# Designing a minibinder against carbon monoxide dehydrogenase subunit G

The target was carbon monoxide dehydrogenase subunit G from Micrococcaceae.

Target sequence: MPVVEESVVIPRPPQEVFDLLSNFDNVAVYDSSVTSSEQVGEGPTKVGTRGRGTSKVMGRHFDWTVEVTEFDPPRRMVSRSVEGKLDFTLTFTLEPADGGTRVTQRIDAASGLGGIFGKLADPLVERAQGRTVRANLETLAEWMAEHPQP

Starting binder sequence: GEEEREEIKEGAFNFLYIISQVEENGDYELYDKLMSLFEKYIKKGLHSLEDVEEMFKEAEELFDQ

In silico complex, binder last:
């Protein structure tokens, strides 16, 4: 089962970082594959809130929907894919750290690539995807550093 | 047989998926190396499960560079 987990330290308080991450309208700010994203419906984010969007992967656009399954501000949010053939879980965990917040993003896929070569391929997929997740977290950190508090 | 041939095709597909992930993260040097490796094995022909295993082993070495 492929698991990707990466961390970055962002020099902002955990509540500010969590507020940005927990708003599904903001995913395109830091995830370069996401071309659009939004919250489904209205109201504050909570368990059961859905986000939807479109990503571009290998030159093709894919629609996705996720649903929040855990919501513990400002420390943790978990979302799971719904309405599609992909089965994955996304976890943001925030911890106080020197000068800010350590943000960890974890992605769990329910299954790997499959087949008898899956055990050879999955570690390489994880290494490639880990680089992408780290780059996205670094983009988030740069964006927040460049957008001062109100 | 037919089962083995399908497993070889699946292995090739998994390899191309890895290449696509590397391309998406912008590591074009590794991408080029992985594409060259894939082309080498395709020109030889992927005739056995061992050919696919060797291809993945060489790919792992490229990731380690």
């Amino acid at each position: 089962m492929p698991v990707v987990e990466e961390s970055v330290v962002i020099p902002r308080p955990p509540q500010e970082v969590f507020d940005l991450l927990s708003n599904f309208d903001n995913v395109a700010v830091y995830d370069s594959s996401v071309t659009s994203s939004e919250q489904v419906g209205e109201g504050p984010t909570k368990v059961g809130t859905r986000g939807r969007g479109t990503s571009k992967v290998m030159g093709r656009h894919f629609d996705w929907t996720v649903e929040v399954t855990e919501f513990d501000p400002p420390r943790r949010m978990v979302s799971r894919s719904v309405e599609g053939k992909l089965d994955f879980t996304l976890t943001f965990t925030l911890e106080p750290a020197d000068g800010g917040t350590r943000v960890t993003q974890r992605i769990d896929a329910a299954s790997g690539l499959g087949g008898i070569f899956g055990k050879l391929a999955d570690p390489l997929v994880e290494r490639a995807q880990g680089r992408t997740v780290r780059a996205n977290l670094e983009t988030l950190a740069e964006w927040m550093a460049e957008h001062p508090q109100p | 047989g037919e089962e083995e041939r399908e497993e070889i095709k699946e292995g090739a597909f998994n390899f191309l998926y890895i290449i696509s992930q590397v391309e998406e993260n912008g590591d074009y040097e590794l991408y080029d190396k992985l594409m060259s490796l894939f082309e080498k094995y395709i020109k030889k022909g992927l005739h056995s499960l061992e050919d696919v295993e060797e291809m993945f082993k060489e790919a792992e070495e490229l990731f380690d560079q």

All structures and outcomes here were computed predictions, and none was measured in an experiment.

1. Gly11Leu changed a glycine in the binder's first helix that only grazed target Phe117. Relative to the running best, still the starting design, it was predicted to bind worse and was dropped. The variant could not be placed reliably on the target, perhaps because there was little room for a side chain here.

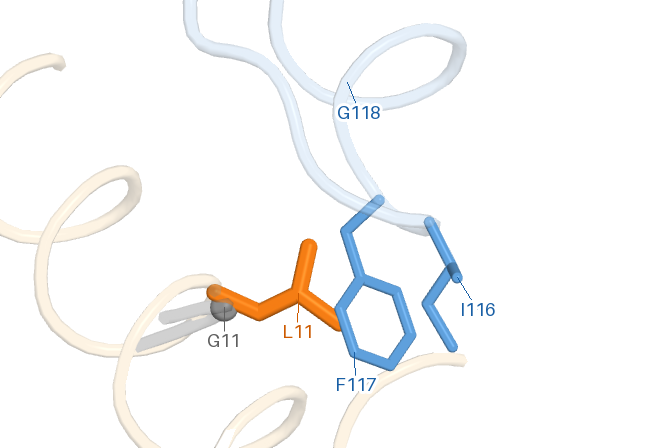
Gly11Leu laid onto the earlier pose, with the old residue gray, the new one orange and target Ile116, Phe117 and Gly118 blue. These views use one predicted model apiece and draw its polar contacts as dashes; the text follows the consensus of the predictions, so the two can differ.

2. Leu49Val shortened a side chain in the binder's third helix that rested on Ile116 and Phe117 in a target loop. The binder with this change roughly matched the running best in predicted binding, so leucine stayed. Valine reached both partners, suggesting that leucine's extra length was dispensable.

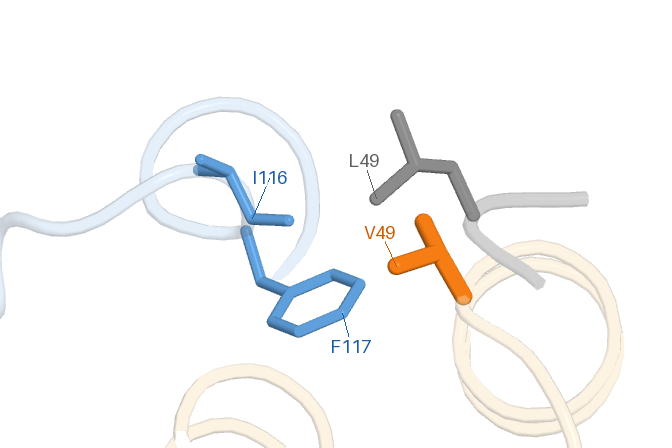
Leu49Val beside target Ile116 and Phe117.

3. Asn14Gln and Leu49Phe came together. Binder Asn14 had lain against target Leu113, and Leu49 against target Ile116 and Phe117. The pair was computed to be about neutral for binding and was not kept. Both new residues preserved the packing, and Gln14 added a hydrogen bond to the backbone of target Gly114. That bond may have merely replaced one to water.

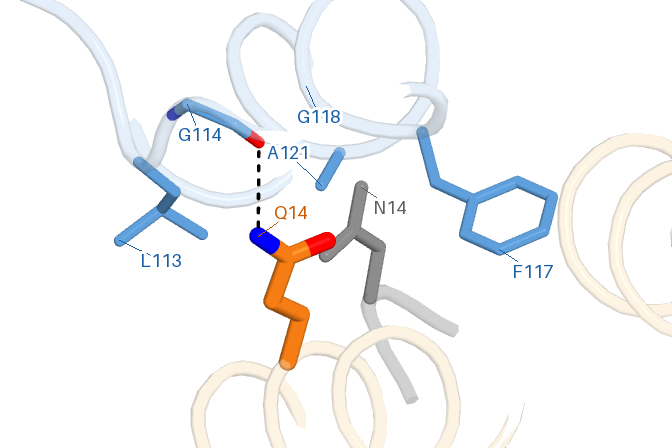
Asn14Gln among target Leu113, Gly114, Phe117, Gly118 and Ala121.

4. Glu53Lys and Phe63His altered the binder's third helix. Glu53 had touched target Leu120, while Phe63 lay against target Leu124 and Arg127 and hydrogen-bonded to that arginine through its own backbone. Predicted binding was far worse than for the running best, and the pair was discarded. No dependable pose emerged, and either the charge reversal or the smaller, more polar ring could have been responsible.

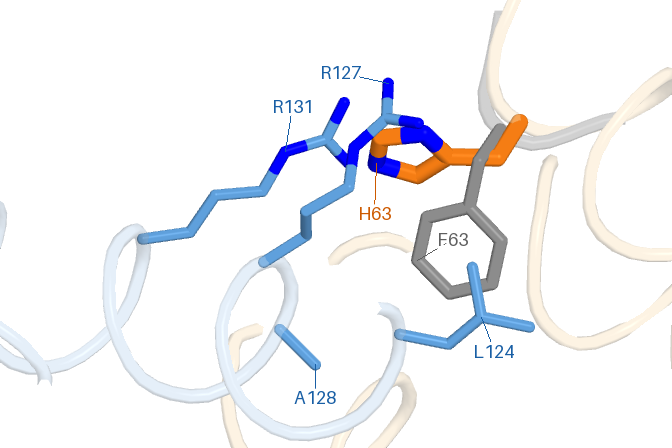
Phe63His laid onto the earlier pose, with target Leu124, Arg127, Ala128 and Arg131.

5. Gly11Ala added just a methyl group where the binder brushed target Phe117. This binder was predicted to fall far short of the running best, so glycine stayed. Again there was no trustworthy pose. The site seemed to need glycine, although crowding alone would not explain why alanine fared worse than leucine.

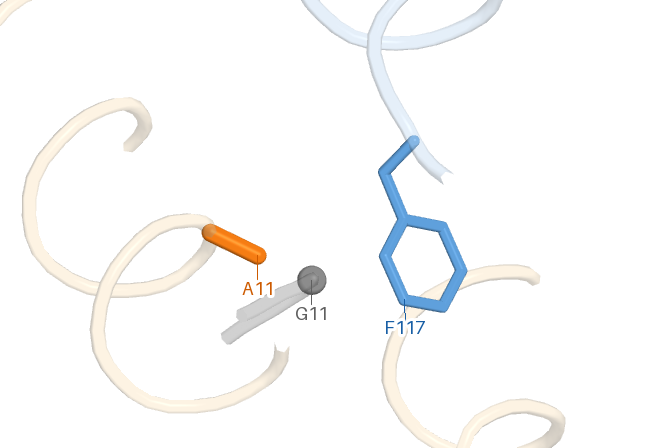
Gly11Ala next to target Phe117.

6. Gln21Ala removed a binder amide that had leaned on target Gln129 and hydrogen-bonded to it. The change was essentially neutral for modelled binding and was not carried forward. Ala21 touched target Met58 instead, so either the hydrogen bond was worth little or the new nonpolar contact made up for it.

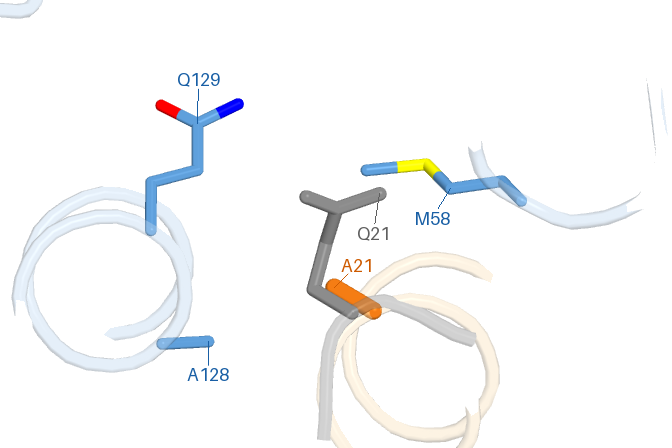
Gln21Ala with target Met58, Ala128 and Gln129.

7. Phe63Tyr put a hydroxyl on the binder ring that sat against target Leu124 and Arg127. Relative to the running best, the variant was expected to bind far worse, and it was dropped. Its position on the target was uncertain. The site probably could not accommodate the hydroxyl's added length or polarity.

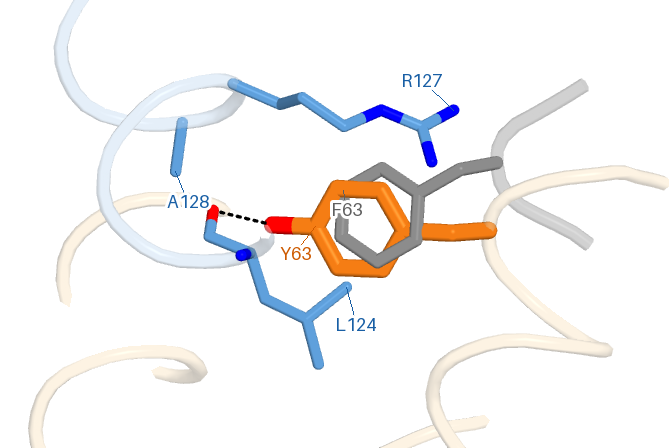
Phe63Tyr beside target Leu124, Arg127 and Ala128.

8. Tyr17Glu was combined with Leu49Tyr. Binder Tyr17 had contacted target Leu113 and Val125, and Leu49 target Ile116 and Phe117. This binder came out about level with the running best in predicted binding and was not adopted. The pose shifted: Glu17 only skimmed target Met58 and Phe117, and Tyr49 met target Leu120. Binder Asn14 left target Leu113 to contact Phe117 and bond to its backbone, while binder Phe15 reached target Leu124. Binder Glu7 and Ile18 lost target Ile116 and Ala121, respectively. The gains and losses apparently cancelled.

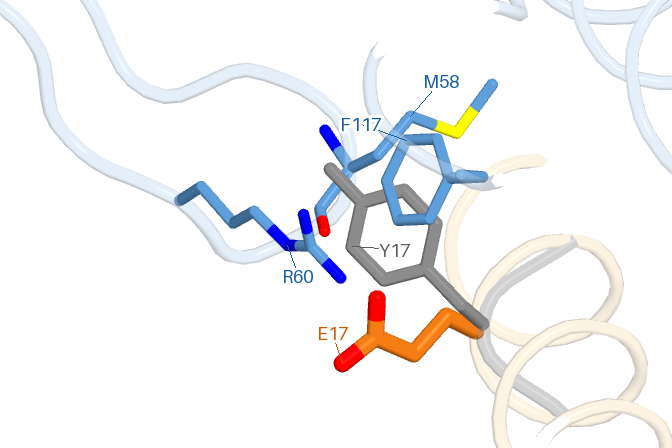
Tyr17Glu, with the old binder laid onto the new pose, near target Met58, Arg60 and Phe117.

9. Phe56Tyr changed a binder ring nestled among target Phe117, Leu120 and Ala121. It was predicted to hinder binding and was rejected. No reliable pose was found, but those nonpolar neighbours would probably have offered a hydroxyl little in return for shedding its water.

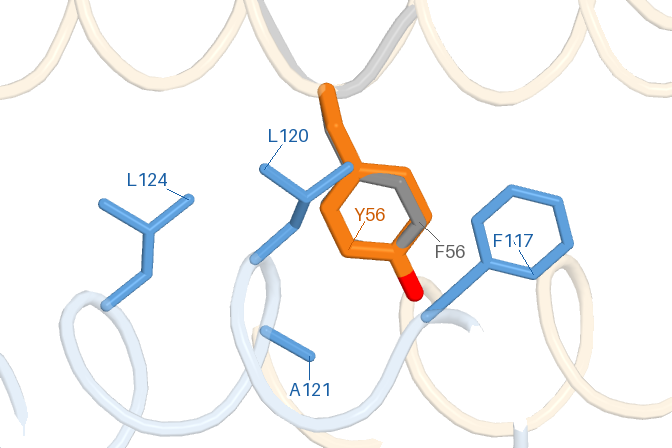
Phe56Tyr laid onto the earlier pose, among target Phe117, Leu120, Ala121 and Leu124.

10. Glu7Asn and Leu30Ala shortened two binder side chains. Glu7 had rested on target Ile116, and Leu30, in the second helix, had just reached target Arg131. Computed binding was worse than for the running best, and neither change was kept. With no well-defined pose, I could not tell whether either lost contact with the target or the binder's own packing had suffered.

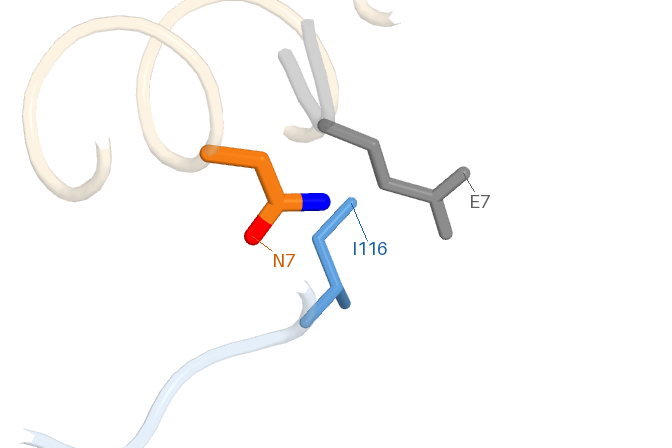
Glu7Asn next to target Ile116.

11. Asn25Ser changed the end of the binder's first helix, where asparagine had hydrogen-bonded to the backbone of target Ala128 and touched Arg131 and Thr132. This binder was predicted to outbind the running best by a wide margin, and it took its place. Ser25 kept the packing and exchanged the Ala128 bond for one from its own backbone to target Thr132. Binder Val22 now reached target Ala128, and binder Phe13 target Met58. The smaller side chain probably let the helix settle more closely along the target.

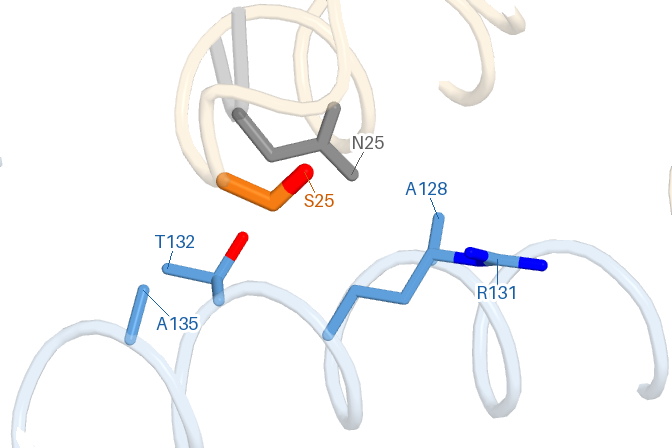
Asn25Ser with target Ala128, Arg131, Thr132 and Ala135.

12. Ser20Tyr and Leu49Thr were made on the Ser25 design. Binder Ser20 had touched target Met58, and Leu49 still lay on target Ile116 and Phe117. Together they helped predicted binding, and both entered the running best. Tyr20 covered target Val57 and Met58 and hydrogen-bonded to the backbone of target Lys56, while Thr49 kept leucine's partners. Binder Gln21 gained a hydrogen bond to target Thr132, and binder Glu24 lost contact with target Ser33. Tyrosine's reach to the target strand was a plausible explanation, but neither change was tested alone.

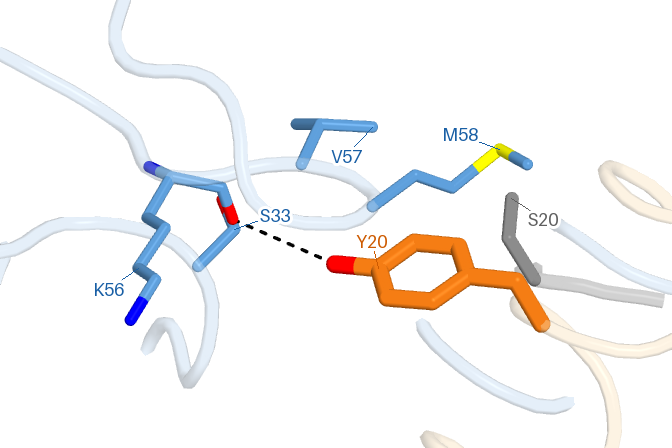
Ser20Tyr beside target Ser33, Lys56, Val57 and Met58.

13. Asn14Gln returned, now with Lys57Arg. Binder Asn14 had contacted target Leu113, and binder Lys57 target Leu120. Relative to the running best, the variant was expected to bind about the same, and it was set aside. Gln14 again held Leu113 and bonded to the backbone of target Gly114, while Arg57 only brushed Leu120. That extra bond had now appeared in two pairs without a net benefit.

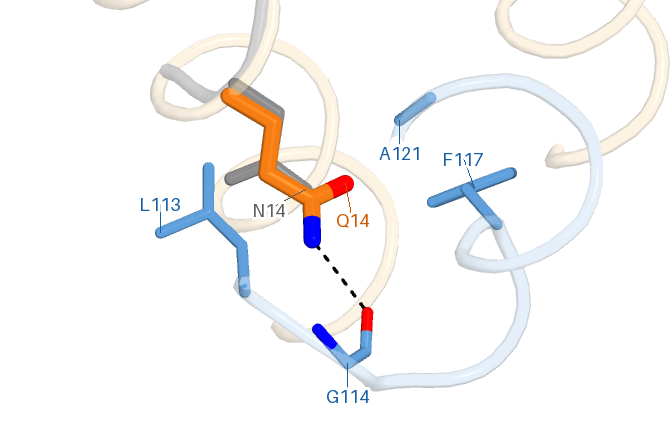
Asn14Gln with target Leu113, Gly114, Phe117 and Ala121.

14. Thr49Tyr was paired with Phe63Gln. Binder Thr49 had sat on target Ile116 and Phe117, and Phe63 by now touched target Leu124, Arg127, Ala128 and Arg131. This binder fell far below the running best in predicted binding and was discarded. It had no credible pose. I suspected the loss of the Phe63 ring, since Tyr49 had been tolerated in trial 8, although in a different background and pose.

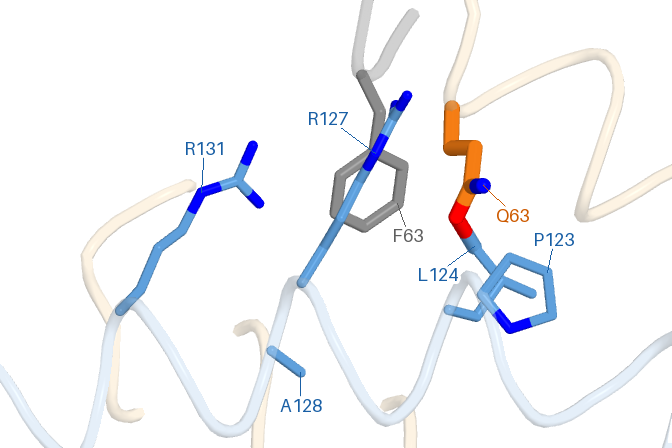
Phe63Gln among target Pro123, Leu124, Arg127, Ala128 and Arg131.

15. Phe38Leu changed a residue in the binder's second helix that made no consistent contact with the target. It was roughly neutral for computed binding, and phenylalanine stayed. Leucine made no lasting contact either, as one would expect of a position outside the interface.

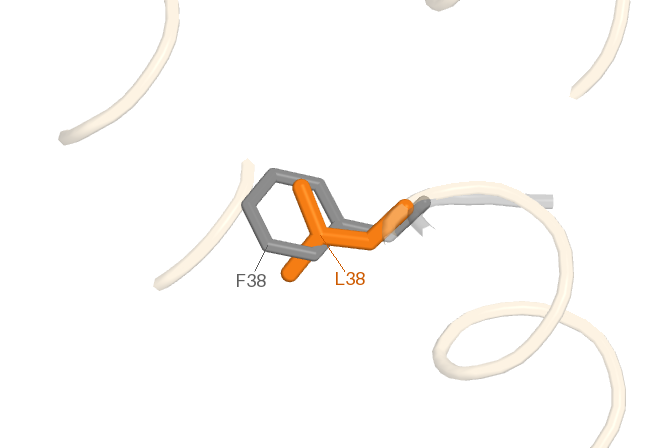
Phe38Leu, with no target residue near enough to be drawn.

16. Asp64Glu lengthened the binder side chain that formed a salt bridge with target Arg127. Compared with the running best, it was predicted to bind worse and was dropped. Glu64 still made the bridge, so the contacts did not explain the loss. The longer, more flexible side chain may have been costlier to hold in place.

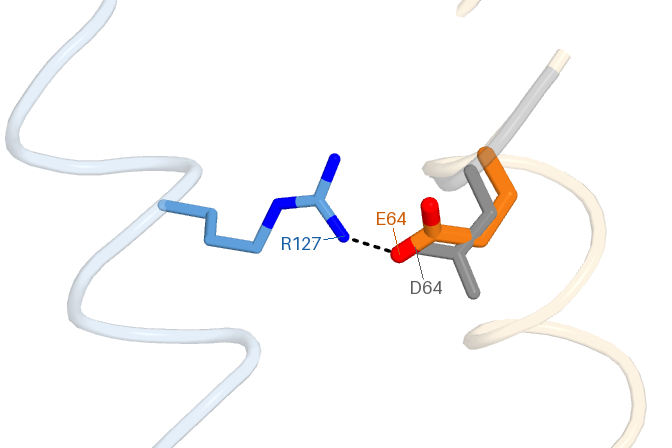
Asp64Glu next to target Arg127.

17. Phe63Asn put a small amide in place of the binder ring that lay on target Leu124, Arg127, Ala128 and Arg131. This binder was modelled to underperform the running best by a large margin and was rejected. Asn63 retained only the Leu124 contact and the bond from its backbone to Arg127. Binder Ile18 gained target Ala121, but binder Gln21 and Val22 lost target Ala128, and Gln21 lost a hydrogen bond to target Thr132. The ring may therefore have helped to seat the first helix too.

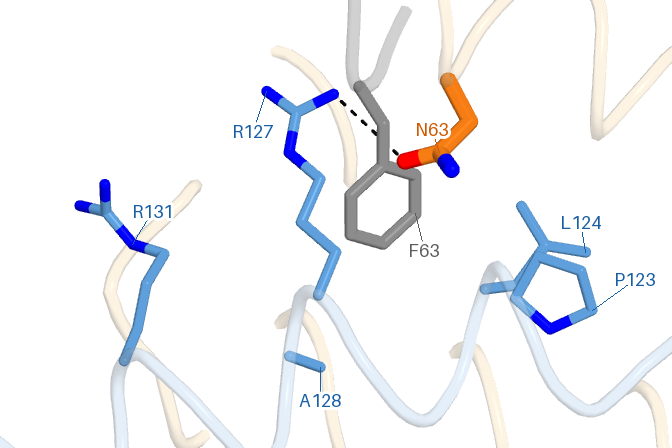
Phe63Asn with target Pro123, Leu124, Arg127, Ala128 and Arg131.

18. Phe63Glu replaced the same ring, which had touched both target arginines as well as Leu124 and Ala128, with an acidic side chain. It severely hindered predicted binding and was not kept. Glu63 formed salt bridges with target Arg127 and Arg131, but the ring's packing was gone. Binder Asp64 also lost its bridge to Arg127, and binder Glu60 its contact with target Leu124. Complementary charge apparently could not substitute for a broad nonpolar face.

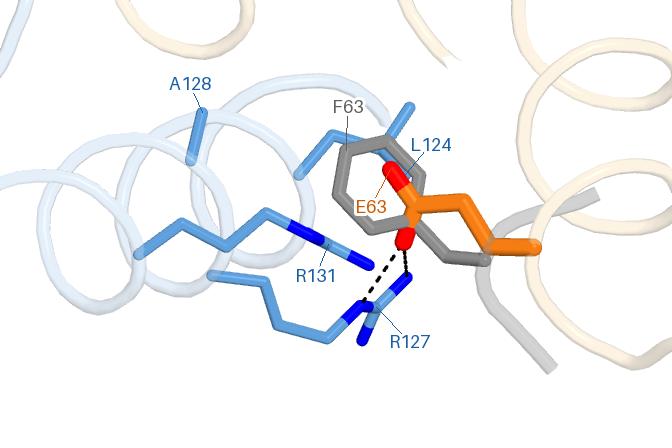
Phe63Glu beside target Leu124, Arg127, Ala128 and Arg131.

The best design overall came from trial 12 and carried Ser20Tyr, Asn25Ser and Leu49Thr. It was predicted to bind far better than the starting design, with a confidently modelled interface.

Final binder sequence: GEEEREEIKEGAFNFLYIIYQVEESGDYELYDKLMSLFEKYIKKGLHSTEDVEEMFKEAEELFDQ

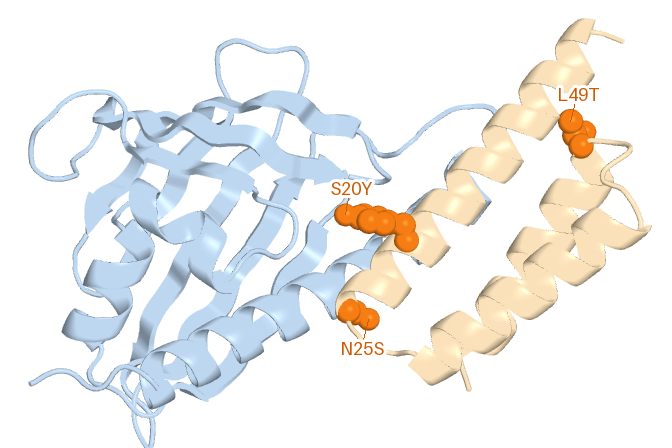
The whole final complex, with the target pale blue, the binder pale orange and the side chains that differ from the start as orange spheres.

The predictions favored a binder that laid its first and third helices over the target's nonpolar surface, from loop residues Leu113, Ile116 and Phe117 into the following helix. On the binder's third helix, they favored phenylalanine at 56, against target Phe117, Leu120 and Ala121, and at 63, against target Leu124, Ala128, Arg127 and Arg131. Binder Asp27 and Asp64 paired with target Arg131 and Arg127, respectively, and the shorter acid was preferred at 64.

On the binder's first helix, where Tyr17 and Ile18 covered target Val125, the predictions favored glycine at 11 and a small serine at 25, facing target Arg131 and Thr132. Tyrosine at 20, reaching target Lys56 to Met58, was favored in combination with threonine at 49. Binder position 49 accepted varied side chains, and the single changes at 21 and 38 made little difference. The changes to avoid, by these predictions, were adding a side chain at 11, adding a hydroxyl to Phe56 or Phe63, and trading the ring at 63 for a polar or charged group, even one that made new salt bridges.